Biochemist: A lone tryptophan sits among the many acidic residues of this site, on a DUF19 domain-containing protein from Araneoidea.

The target is MTSWVLAFAASVAVVVTATSHQQDDDEENGQDNEWRKVMCEKQDDSMYQDMNACFQLESQLIRNATASCITKILPESNGTTIELFHAACEDKSLFLKFDGCFGEYESEEEFKKQEEISPEVKACYVEVVNKHDLQELMHYFEES

The starting minibinder is PPATPEEIQRAIRRSLGFDFFMIRRQLASLASQGGSPAAEEARRRVMRRARRKLARIAARRGMDEEDVYREFLRMLR

How do they meet?

Structural biologist: Mainly through the binder's second helix, with basic residues of its third helix alongside. All the structures and binding outcomes here are computed, and none comes from measurement.

Biochemist: With that as the working design, what does F21D+R25P do?

Structural biologist: It brings a large predicted loss. In helix 2, F21 rests against target I62, F102, E106 and F111, while R25 forms a salt bridge with target E58. The variant cannot be placed reliably. Aspartate probably suits that oily patch poorly, and proline may distort the helix.

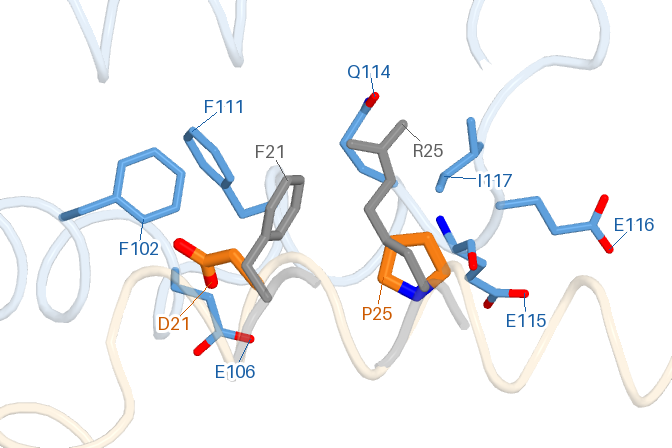
F21D+R25P is overlaid on the earlier pose near target F102, F111 and I117, with old side chains gray, new ones orange and target residues blue. Dashes in these pictures mark polar contacts in a single prediction; a bond that most other predictions lack is treated as absent in the text.

Biochemist: And A28Y?

Structural biologist: Predicted binding is about the same. Either side chain at this helix 2 position leans on target E115. The pose shifts, adding backbone hydrogen bonds to target G30 and D32, but the substitution is not kept.

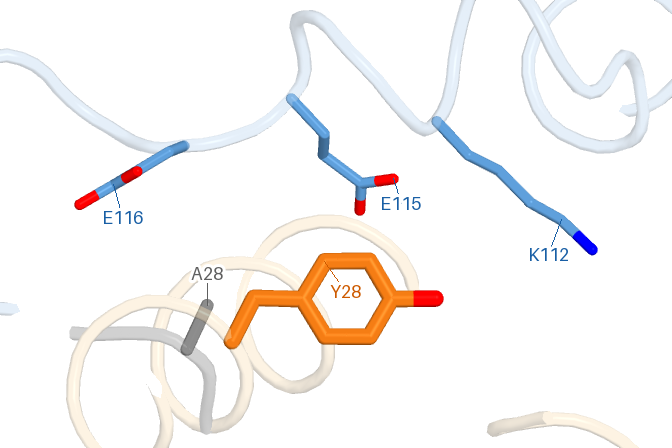
A28Y is shown beside target K112, E115 and E116.

Biochemist: What about R24Y+L30R?

Structural biologist: The pair is predicted to bind more weakly. Beforehand, in helix 2, R24 pairs with target E106 and L30 grazes target E142 and E143; afterwards, no dependable pose emerges. Losing the salt bridge may matter, though either substitution could be responsible.

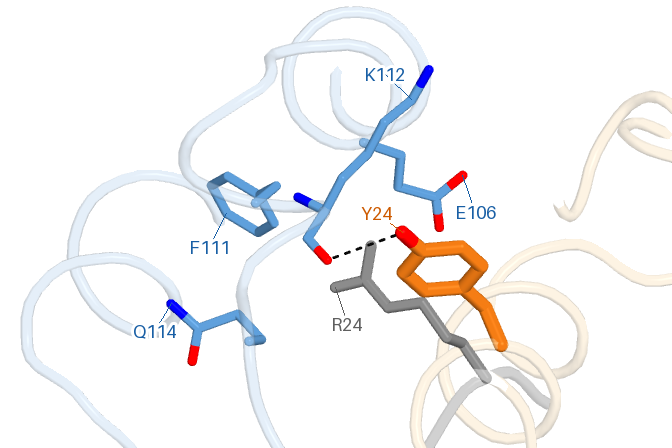
R24Y appears with target E106, F111 and K112.

Biochemist: What happens with R56S, in helix 3?

Structural biologist: The predicted effect is neutral. A salt bridge to target D32 dwindles to a faint contact, suggesting that this bridge is dispensable.

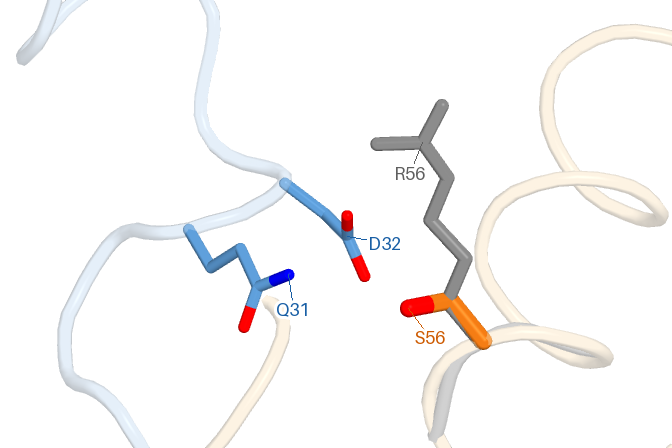
R56S is shown near target Q31 and D32, with the old binder overlaid on the new pose.

Biochemist: And R45N+R56Y, in the same helix?

Structural biologist: Predicted binding hardly moves. Bridges to target E142 and D32 disappear, while binder R24 gains a hydrogen bond to the backbone of target E106. Neither bridge looks essential.

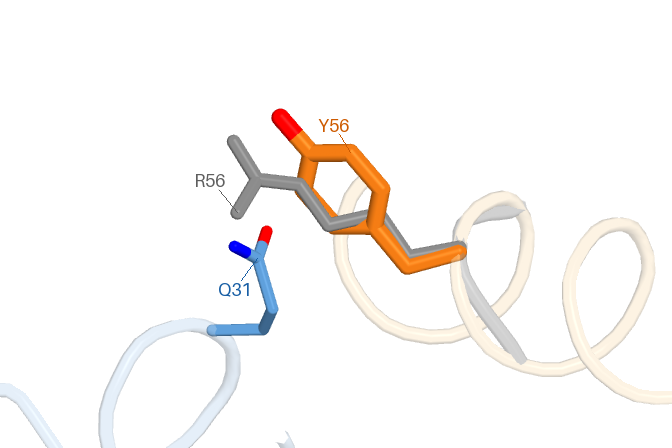
R56Y is shown near target Q31, with the old binder overlaid on the new pose.

Biochemist: How does Q33A fare?

Structural biologist: There is no real predicted change. Q33, in helix 2, only brushes target E143 and S144, and alanine makes no lasting contact, so little seems to be at stake.

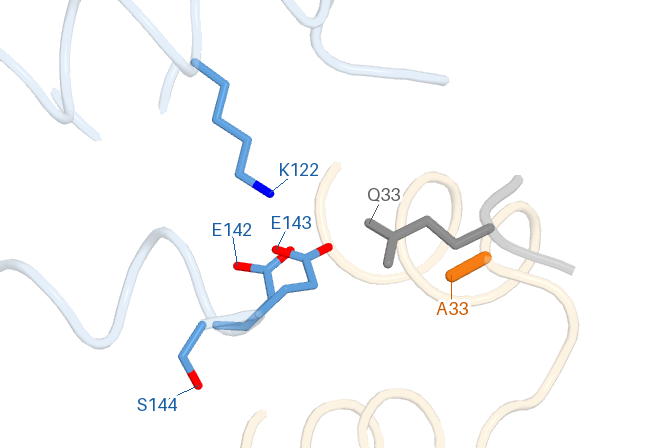
Q33A appears with target K122, E143 and S144.

Biochemist: What does R61K do?

Structural biologist: Predicted binding stays level. The helix 3 arginine has no stable partner, whereas lysine bridges to target D25 and E28. Exposed charge pairs often contribute little because water competes for them, which may apply here.

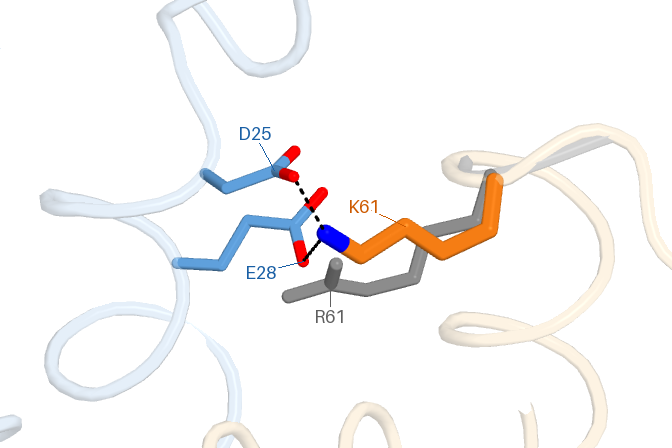
R61K is shown with target D25 and E28, the old binder overlaid on the new pose.

Biochemist: And S29Q+S32R, in helix 2?

Structural biologist: The predicted effect is again neutral. Both serines skim target E116. In a shifted pose, R32 forms a salt bridge with it and Q29 touches that loop lightly, but binder K53 loses its hydrogen bond to target D32. These changes may offset each other.

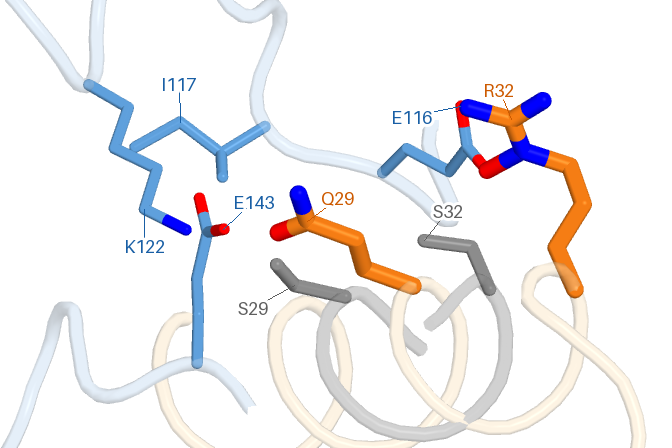
S29Q+S32R appears beside target E116, I117, K122 and E143.

Biochemist: What about S29Q alone?

Structural biologist: It is predicted to bind about as before. Glutamine trades a glancing contact with target E116 for equally tenuous ones with K122, E142 and E143.

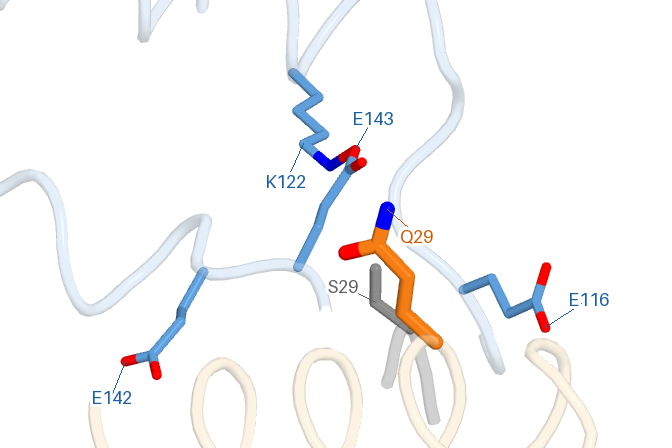
S29Q is shown among target E116, K122, E142 and E143.

Biochemist: How does F18I+A38E compare?

Structural biologist: Predicted binding is essentially unchanged. In helix 2, isoleucine keeps the contact with target F102 but not the backbone hydrogen bond to D99, so the ring seems unnecessary. Position 38, in helix 3, still just reaches target S144.

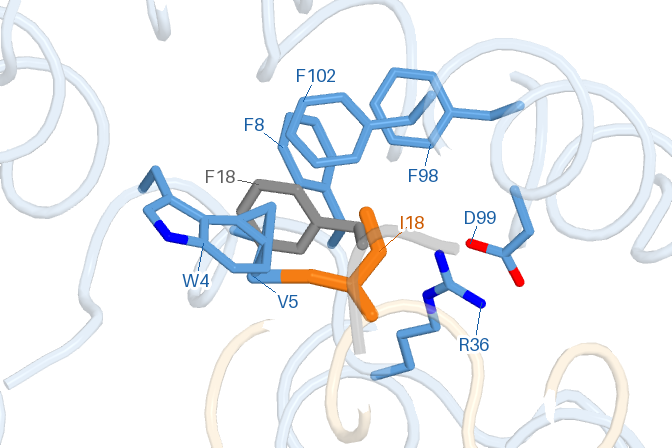
F18I appears with target R36, F98, D99 and F102.

Biochemist: And L16N+R56K?

Structural biologist: Neither a gain nor a loss is predicted. In helix 1, L16 has no regular partner and N16 merely grazes target D99. Lysine preserves the charge and the bridge to target D32. The working design is still the starting sequence.

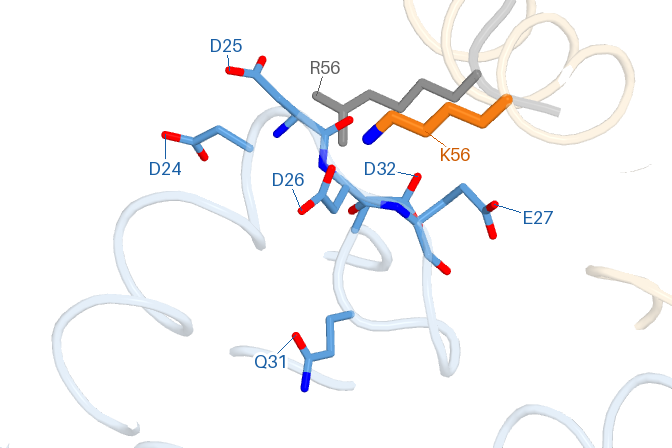
R56K is shown near target E27, Q31 and D32.

Biochemist: What comes of D19T+R25F?

Structural biologist: Predicted binding is much weaker. D19, in helix 2, lightly touches target D32, N33 and Y140, while R25 pairs with target E58 and lies against I117. The variant has no trustworthy pose. Phenylalanine cannot replace that salt bridge, a plausible cause, though D19T may contribute.

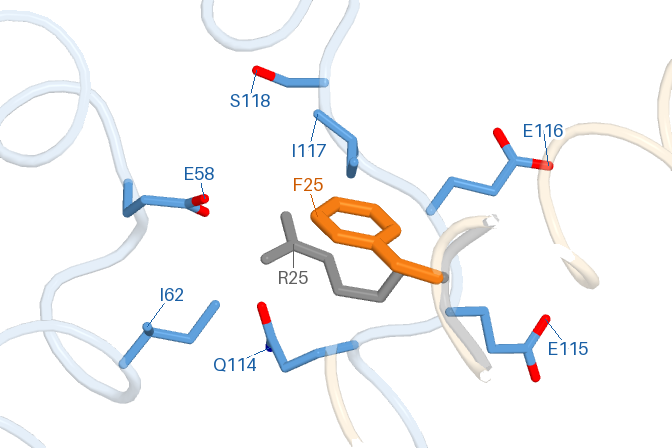
R25F is overlaid on the earlier pose near target E58, I62 and I117.

Biochemist: What about F18S+S29T?

Structural biologist: This step gives a predicted gain and becomes the working design. S18 gives up the contact with target F102 but hydrogen-bonds to target N33 and R36, keeping its backbone bond to D99. T29 replaces a faint touch on target E116 with a hydrogen bond to the backbone of I117. The pose shifts, and helix 1 makes backbone bonds with target G30 and D32. Small hydroxyl side chains seem to suit these polar partners, but the credit cannot be divided.

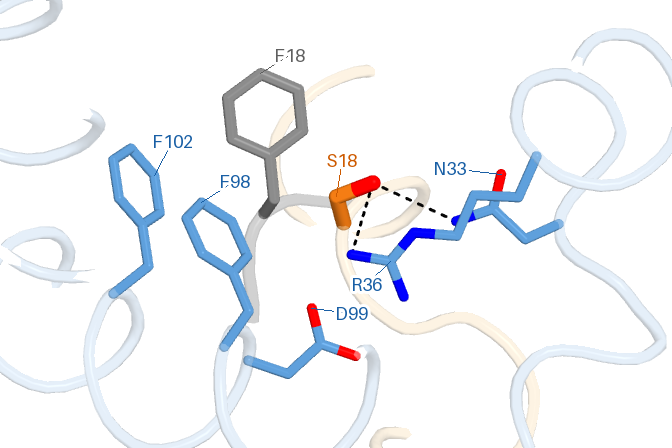
F18S appears with target N33, R36, D99 and F102.

Biochemist: And M22W?

Structural biologist: It is predicted to bind more tightly, and joins the working design. Methionine, in helix 2, rests on target Y140; tryptophan nestles against target W35, I117, Y125, Y140 and F141. Its broad ring probably fills this aromatic pocket more completely. Elsewhere, binder R13 gains a bridge to target E106, while contacts with target S144 fall away.

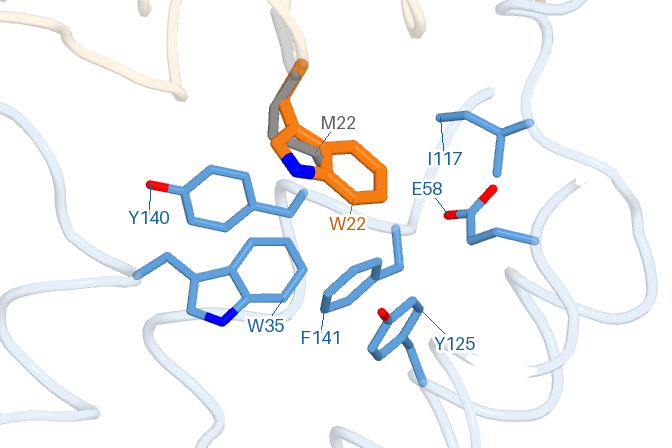
M22W is shown among target W35, I117, Y125, Y140 and F141.

Biochemist: How does R14N+R60N fare?

Structural biologist: The predicted effect is negative, so the pair is dropped. In helix 1, N14 still meets target L96 but loses R14's backbone bond to G30, and binder S15 loses its bond to target D32. In helix 3, R60 lies against target Q31 and bridges to D32, whereas N60 only brushes E27. Either substitution could loosen the hold on this loop.

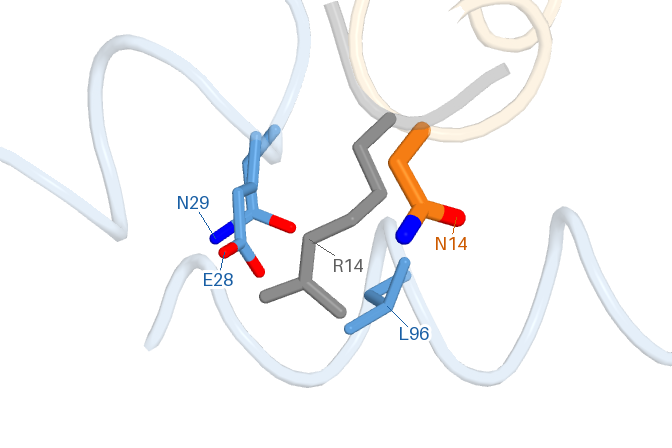
R14N appears beside target E28, N29 and L96.

Biochemist: And R25W+R60N?

Structural biologist: There is a large predicted loss, and the working design stands. R25 bridges to target E58, hydrogen-bonds to the backbone of E115 and rests on I117. Tryptophan lacks its charge, N60 cannot form the bridge to target D32, and the variant's placement is uncertain. R60N also features in the previous, milder loss, which points toward R25W without isolating it.

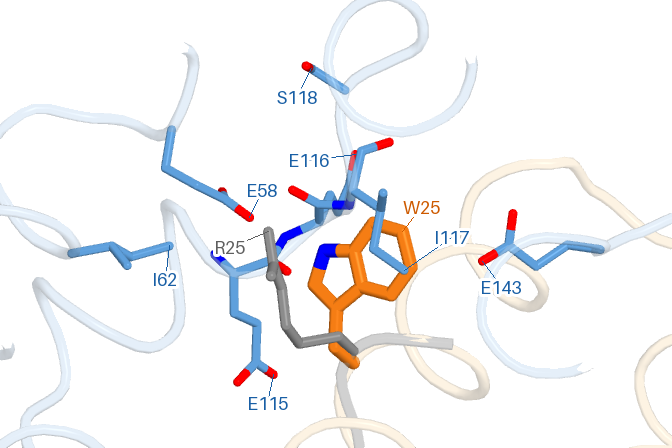
R25W is overlaid on the earlier pose near target E58, E115 and I117.

Biochemist: Which design is best overall?

Structural biologist: The one carrying F18S+M22W+S29T, whose predicted binding is far stronger than at the start, with a confidently modelled interface.

Its sequence is PPATPEEIQRAIRRSLGSDFFWIRRQLATLASQGGSPAAEEARRRVMRRARRKLARIAARRGMDEEDVYREFLRMLR

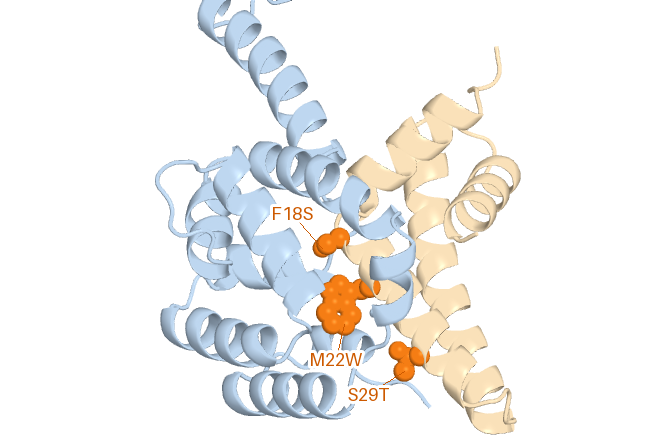
The whole final complex shows the target in pale blue and the binder in pale orange, with the F18S, M22W and S29T side chains as orange spheres.

Biochemist: So what does this target want from a binder?

Structural biologist: The predictions favor an aromatic core on helix 2 with polar contacts around it. Tryptophan at binder position 22, against target W35, Y125, Y140 and F141, has the clearest support because its effect is isolated. Paired substitutions support keeping phenylalanine at 21, against target F102 and F111, and arginines at 24 and 25, facing target glutamates. They also favor serine at 18 together with threonine at 29 for hydrogen bonding, and retaining R14 and R60 beside the target loop around D32.

Extra salt bridges from binder positions 32 or 61 bring no predicted benefit, and position 56 tolerates varied side chains. Above all, the predictions argue against replacing binder R25 with proline or an aromatic residue: every such variant shows a large predicted loss, although each carries another substitution too.